Reading a Nanobody Interface on a Rhizobium DUF1476 Protein

A phenylalanine projects from a helix of the DUF1476 domain-containing protein from Rhizobium, its aromatic ring set in a surface that mixes hydrophobic and charged side chains. This protein is our target, and the binder is a nanobody with three variable loops, CDR1 to CDR3, on a supporting framework.

The target sequence is: MGIIDEREEALEKEYIMKLERSFHIRARRDRMLARWAAELIGRNDFDVYFDEVISAGLLTSGDEKVFKKVLSDLQYADLAIDAQTVREKMEQLLLEAVRSLDEAG

The starting nanobody is: EVQLVESGGRLVRTGGSLRLSCAASGSTFGTFLMGWFRQAPGKEREVVALILRISGKAWHADFVKGRFTISRDNAKNTVYLQMNSLKPEDTAVYYCAAFDALALRAYWGQGTQVTVSS

In silico complex, binder last:
């Protein structure tokens, strides 16, 4: 184990830290998004609904899958909320998630 | 503090089977959405399977559908990946991940190497 191995280990740790921060930000956004949508559609099982939303975000192209799931759930509940409204909400909540994570430290 | 320790990765022949285990320590296991990810040389880490924390419902990526099965044992704080009909394309480092829905944090294991020979 030499200097090259120590450099590779440091790069691995930095990569993992970026993955964890990225997940944390998206998870904060998804929690707020799931609460907003669950209240509108009448889901009283918020923890289950949040699990559904956050798990969609873990898939390939995760933000698109979260968008499609939330829009589909709102449309299934016969709510007059269009795709643009959901996309704007997700963007608003992502910015809020970044701000709140920085404040929480 | 959450630690994830994967085990079970080894060299197997095409068509073989392998069971990976991931033991979680230092936490309430029931608060985690658990998953298996993999990373082949020169490729990005990709999701293989997820198991939801409350419902226990499993999701599997299309490229492993019918061949891999994720499961969890809450009494042992352990998640498993049963891998059947293995192909050379399954060769990768397999990572266990835990996603704490209360703390909104992700934890990653060190990985276990799976090598599938022709």
């Amino acid at each position: 184990m030499g200097i090259i191995d120590e450099r590779e280990e440091a790069l691995e740790k930095e990569y993992i830290m970026k993955l964890e921060r990225s997940f944390h930000i998206r998870a904060r956004r998804d929690r707020m998004l799931a609460r907003w949508a669950a209240e509108l559609i009448g889901r009283n099982d918020f923890d289950v609904y949040f699990d559904e939303v956050i798990s969609a975000g873990l898939l390939t192209s995760g933000d698109e899958k979260v968008f499609k799931k939330v829009l589909s759930d709102l449309q299934y509940a016969d709510l007059a909320i269009d795709a643009q409204t959901v996309r704007e909400k997700m963007e608003q909540l992502l910015l809020e998630a970044v701000r709140s994570l920085d404040e929480a430290g | 503090e959450v630690q994830l320790v994967e085990s079970g990765g080894r060299l197997v022949r095409t068509g073989g089977s392998l069971r990976l285990s991931c033991a979680a320590s230092g936490s309430t296991f029931g608060t985690f959405l658990m998953g298996w990810f993999r990373q082949a040389p020169g490729k990005e880490r990709e999701v293989v399977a997820l198991i939801l924390r409350i419902s226990g419902k499993a999701w599997h990526a299309d490229f492993v559908k019918g061949r891999f099965t994720i499961s969890r044992d809450n009494a042992k704080n352990t998640v498993y990946l049963q891998m059947n009909s293995l192909k050379p394309e399954d060769t990768a480092v397999y990572y266990c991940a835990a996603f704490d829905a209360l703390a909104l944090r992700a934890y990653w294991g060190q990985g276990t190497q799976v090598t599938v020979s022709s």

Every structure and verdict here reflects how a computational model sees the interface, and none comes from an experiment. Each variant is compared with the template, meaning the best design so far. Residues are numbered sequentially along each chain, not by an antibody convention.

The first variant combines L to D at position 33 in CDR1 with R to P at position 105 in CDR3, and is predicted to be damaging. In the template, L33 rests against target S55 and L58, while R105 grazes the phenylalanine, target F23. The variant cannot be placed reliably on the target. A carboxylate beside a leucine could be responsible, as could a proline constraining the loop.

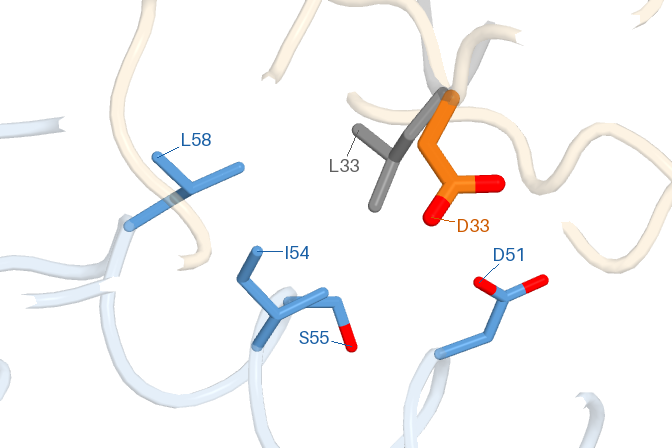
L to D at position 33, with the old side chain gray, the new one orange, and target D51, I54, S55 and L58 blue. Dashes in these pictures mark polar contacts in a single prediction; the text counts only contacts that most of the models share.

Within CDR3, L to I at position 102 with L to K at position 104 is also predicted to be damaging. Residue 102 brushes target R31 either way. Binder L104 lies against target A27, R28, R31 and F50, whereas the lysine meets target R28, L101 and A104 and hydrogen-bonds to the backbone of target S100. Its positive charge sits close to that of R28, and the repulsion may outweigh new contacts elsewhere with target H24 and E20.

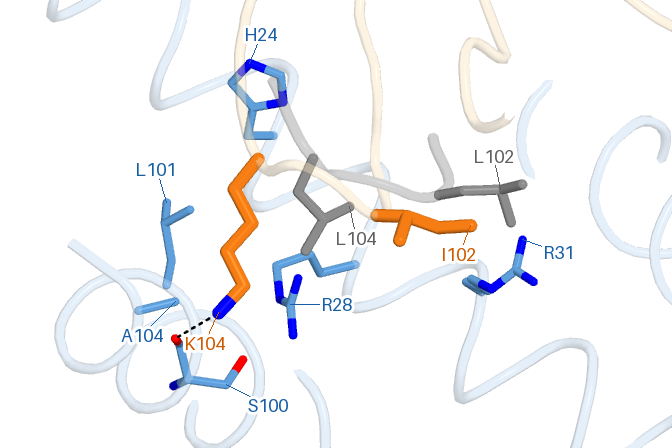
L to K at position 104 and L to I at position 102, overlaid near target R28, R31, S100 and L101.

On its own, L to E at position 104 is predicted to be advantageous. The glutamate gives up leucine's contact with target F50 but stays against A27 and R28, forms salt bridges with R28 and R31, and hydrogen-bonds to H24. A negative charge plausibly suits this basic patch. Elsewhere, binder E44 gains a hydrogen bond to target Y15, and binder A101 reaches target I54. This variant becomes the template.

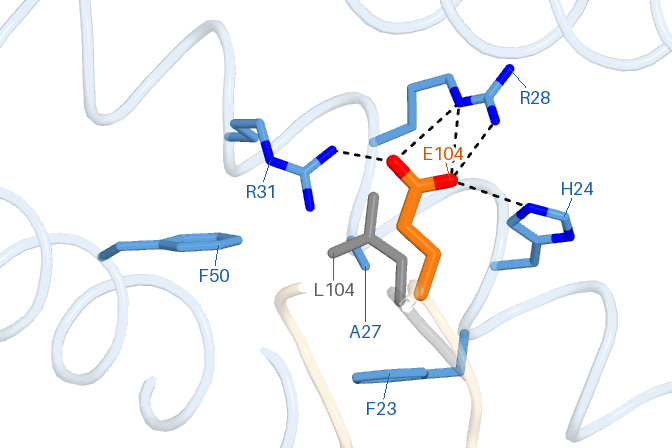
L to E at position 104, among target H24, A27, R28, R31 and F50.

The substitution R to A at position 105 is predicted to be severely damaging. The arginine only skims target F23, yet without it no dependable binding arrangement emerges. So light a contact does not explain the loss.

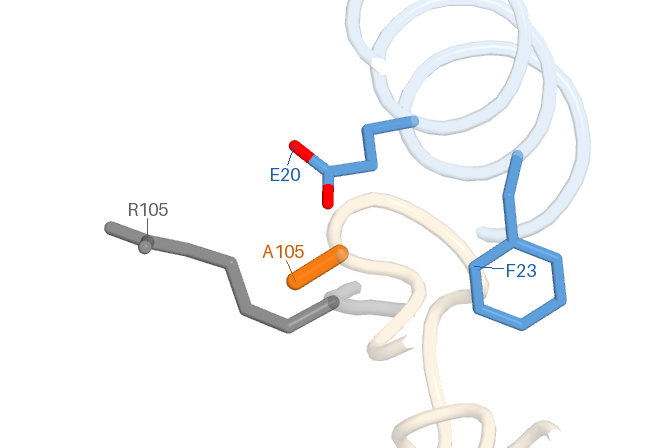
R to A at position 105, overlaid beside target E20 and F23.

Changing F to I at position 99, in CDR3, is likewise predicted to be highly damaging. Binder F99 presses against target F23 and L58, and the isoleucine variant has no convincing fit. Both side chains are hydrophobic, so the ring's size and flat shape probably matter.

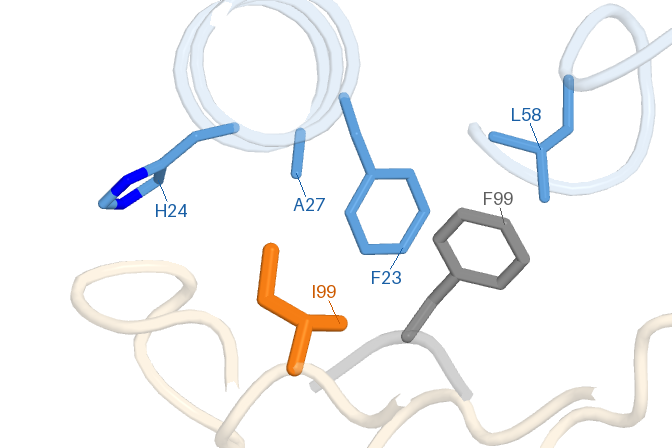
F to I at position 99, with target F23, H24, A27 and L58.

Next, L to K at position 52 in CDR2 accompanies F to Y at position 99, a pairing predicted to be strongly damaging. In the template, L52 contacts target S55 and F99 contacts target F23 and L58, but the variant's placement is uncertain. Either the new charge or the new hydroxyl could be costly to bury.

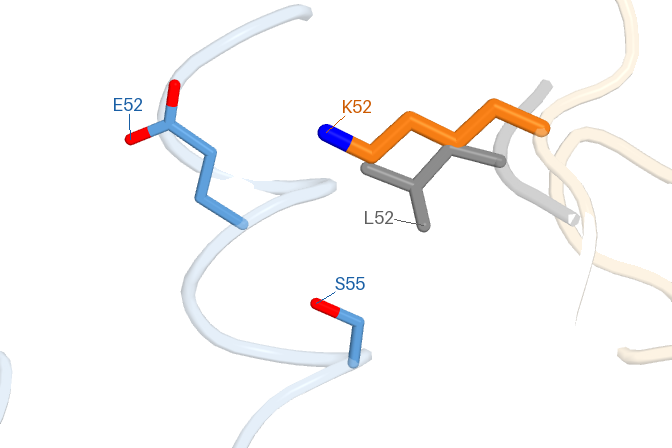
L to K at position 52, overlaid near target E52 and S55.

Together, L to A at position 33 and L to K at position 102 are predicted to be very damaging. Binder L33 sits against target S55 and L58, and the backbone of L102 hydrogen-bonds to target R31. The variant yields no trustworthy complex. Alanine may leave a gap and lysine may repel R31, but the effects cannot be separated.

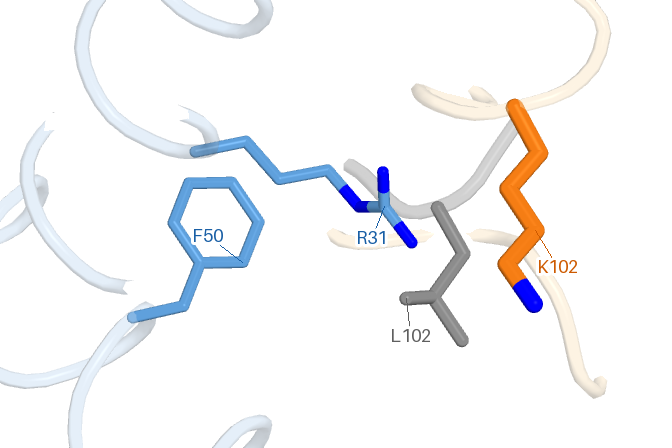
L to K at position 102, beside target R31 and F50.

In CDR1, F to S at position 29 with F to Y at position 32 is predicted to be advantageous. Neither phenylalanine has a lasting contact with the target, nor does the new serine. Y32, however, nestles against target A27, F50 and I54 and hydrogen-bonds to the backbone of target F23. Tyrosine's combination of ring and hydroxyl offers a plausible explanation, although neither substitution is tested alone.

The nanobody also shifts on the target. Binder L33 leaves target S55 and meets F23, framework F37 comes against target L19 and F23, and binder E44 and R45 lose a hydrogen bond and a packing contact, respectively, with target Y15. Both substitutions are carried forward in the repositioned template.

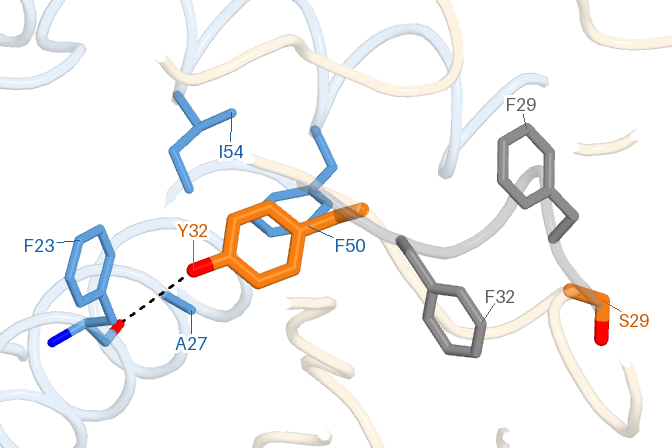
F to Y at position 32 and F to S at position 29, overlaid with target F23, A27, F50 and I54.

The single substitution F to W at position 99 is predicted to be severely damaging. Binder F99 still leans on target F23 after the shift, and with tryptophan the nanobody finds no clear seat. The larger ring may not fit a space that suits phenylalanine.

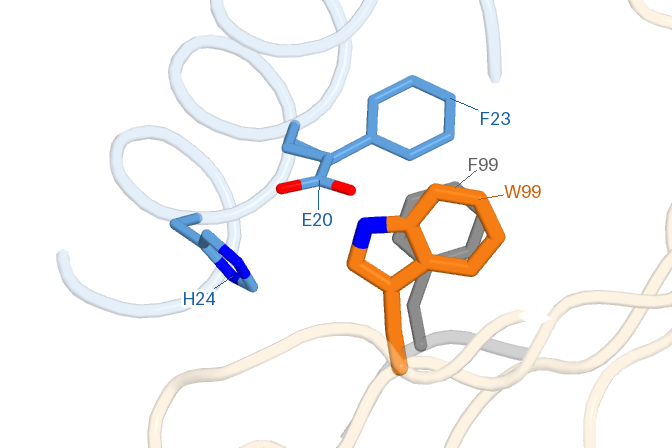
F to W at position 99, near target E20, F23 and H24.

Combining L to I at position 50 in CDR2 with E to L at position 104 is predicted to be advantageous. Binder I50 keeps leucine's contact with target F23 and adds target L58. Residue 104 trades its remaining salt bridge, with target R28, for packing against target H24, R28 and L101, and its backbone hydrogen-bonds to H24. Binder F99 also reaches H24, while Y32 loses its hydrogen bond.

This reverses an earlier favorable substitution. Leucine may suit the shifted arrangement, or the isoleucine may supply the gain, and this variant cannot tell us which. Both enter the template.

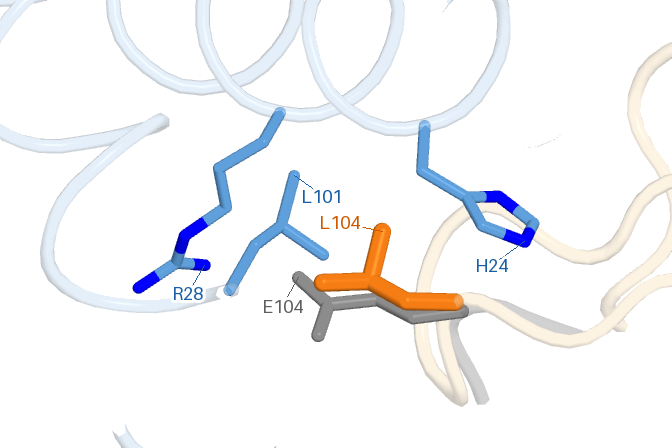
E to L at position 104, among target H24, R28 and L101.

A variant with I to H at position 54 in CDR2 and L to Q at position 104 is predicted to be highly damaging. The histidine retains isoleucine's contacts with target D47 and D51 but loses V48. The glutamine stays against target R28 and L101 but no longer packs against H24. Backbone hydrogen bonds survive at both positions, which suggests that the cost lies in poorer nonpolar packing.

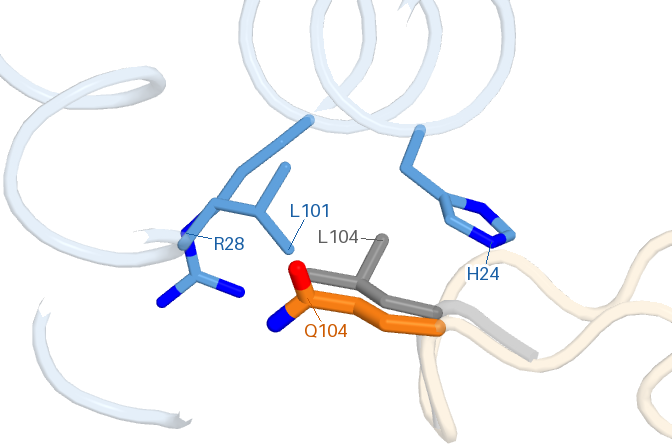
L to Q at position 104, with target H24, R28 and L101.

Pairing S to D at position 55 in CDR2 with R to K at position 105 is predicted to be strongly damaging. Binder S55 hydrogen-bonds to target D51 through both backbone and side chain, while R105 lightly touches target H24. No reliable arrangement remains. Repulsion between the aspartates is a reasonable suspect, though the lysine may contribute.

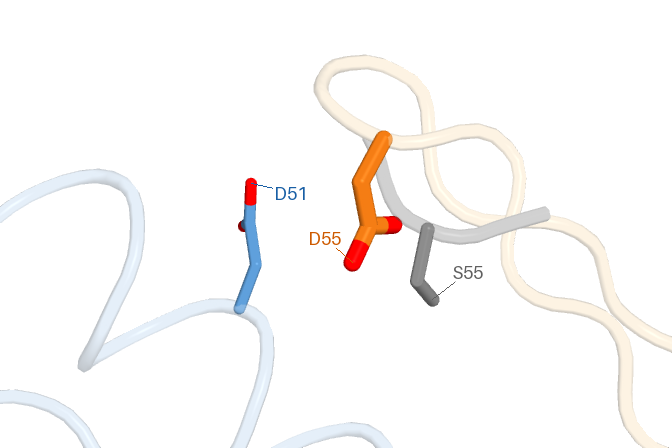
S to D at position 55, beside target D51.

In CDR3, F to L at position 99 with A to L at position 106 is predicted to be very damaging. The template sets F99 against target F23 and H24, and A106 against target E20, whereas the variant's position is unresolved. Losing the ring may loosen the packing, and a larger residue 106 may crowd E20.

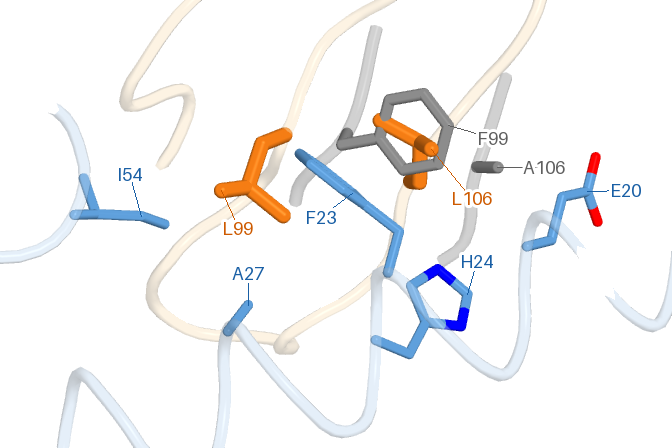
F to L at position 99 and A to L at position 106, near target E20, F23 and H24.

The combination of L to Y at position 33 and A to G at position 101, in CDR3, is predicted to be severely damaging. Y33 keeps the contact with target F23 and adds target I54, but G101 loses alanine's contact with target F50 and merely grazes R28. Binder L102 and L104 also stop packing against target R31 and H24, respectively. A flexible glycine or a bulky tyrosine may be unsettling CDR3.

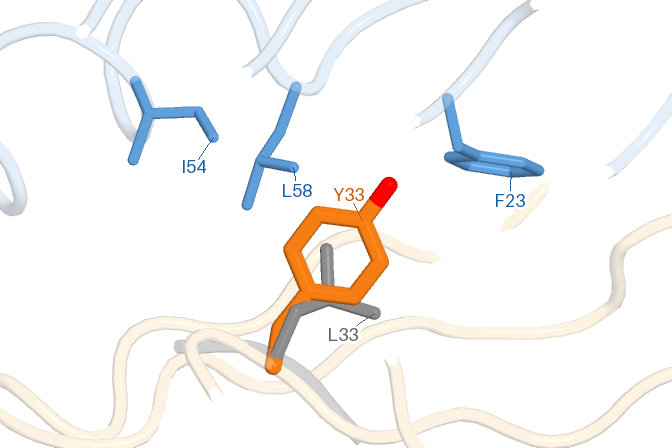
L to Y at position 33, with target F23, I54 and L58.

Within CDR2, R to P at position 53 with S to H at position 55 is predicted to be highly damaging. Binder R53 only brushes target D51, the residue to which binder S55 hydrogen-bonds, and the variant has no well-defined placement. Proline could distort the loop, and histidine may be too large to reproduce serine's bonds.

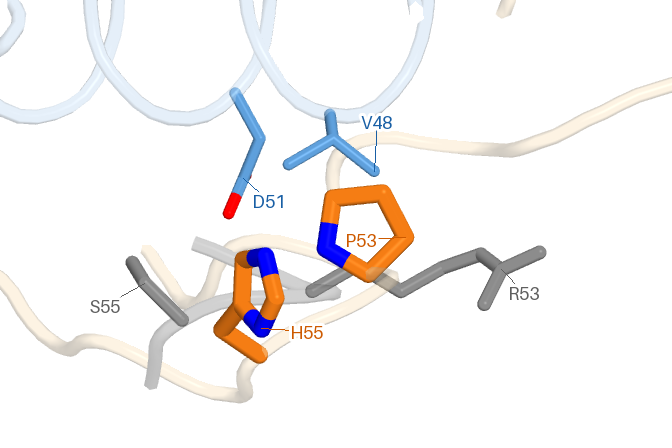
S to H at position 55 and R to P at position 53, near target V48 and D51.

Introducing K to E at position 57 in CDR2 alongside F to W at position 99 is predicted to be strongly damaging. Binder K57 skims target S55 and L58, F99 rests on target F23 and H24, and the variant gives no credible complex. Tryptophan alone fares as badly in an earlier template, so we learn little about the glutamate.

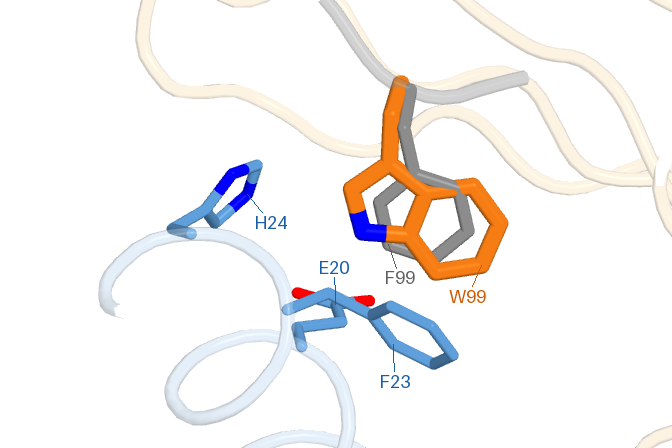
F to W at position 99, beside target E20, F23 and H24.

Next, A to M at position 58 in CDR2 with R to N at position 105 is predicted to be tolerated, leaving the design about level. Binder residue 58 exchanges a glancing contact with target L59 for one with target L58, and residue 105 still just reaches target H24. Binder Y32 regains its hydrogen bond to the backbone of target F23. A positive charge at 105 thus seems dispensable, at least in this pairing. The template stays unchanged.

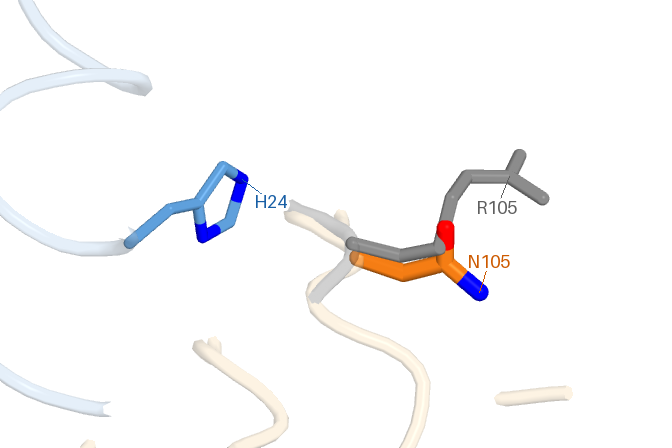
R to N at position 105, beside target H24.

Together, I to L at position 50 and L to G at position 52 are predicted to be very damaging. Binder I50 contacts target F23 and L58, and L52 lies across target D51, I54, S55 and L58. The variant cannot be positioned with any certainty. Since earlier templates carry leucine at 50, removing the side chain at 52 is the likelier cause.

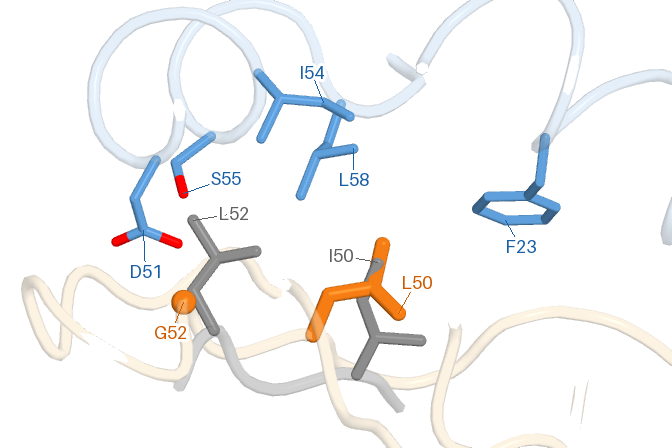
L to G at position 52 and I to L at position 50, with target F23, D51, I54, S55 and L58.

The best design overall is the template carrying F to S at position 29, F to Y at position 32 and L to I at position 50, with the original leucine at 104. It is predicted to be far better than the start, and its interface is modelled with confidence.

Its sequence is: EVQLVESGGRLVRTGGSLRLSCAASGSTSGTYLMGWFRQAPGKEREVVAIILRISGKAWHADFVKGRFTISRDNAKNTVYLQMNSLKPEDTAVYYCAAFDALALRAYWGQGTQVTVSS

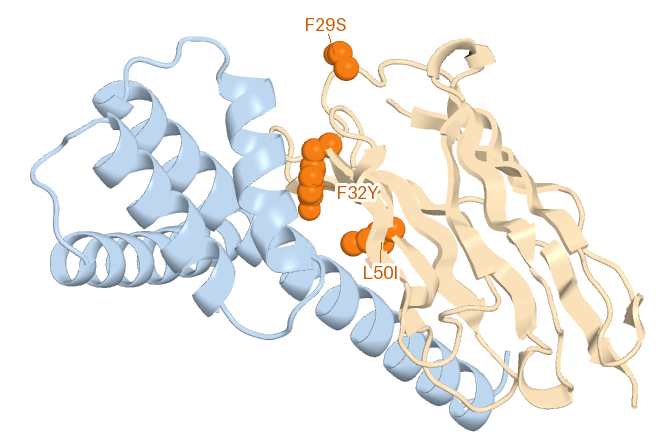
The whole final complex, with the target pale blue, the binder pale orange, and side chains that differ from the start as orange spheres.

Against this target, the predictions favor closely fitted hydrophobic side chains around target F23, supplied by binder L33, F37, I50 and F99. Position 99 appears to need phenylalanine, since every variant replacing it fares much worse. Binder Y32 and A101 cover target F50, while binder L52 and W59 cover target L58. Near target V48 and D51, the favored binder pairs a nonpolar I54 with a small, hydrogen-bonding S55. Its framework extends the interface to target E12, Y15, I16 and E20.

Beside target R28, binder position 104 accommodates leucine or glutamate, depending on context. The predictions argue against alanine at binder position 105 and, less directly because the substitutions come in pairs, against positive charge near target R28 and R31, negative charge beside target D51, and glycine at binder positions 52 and 101.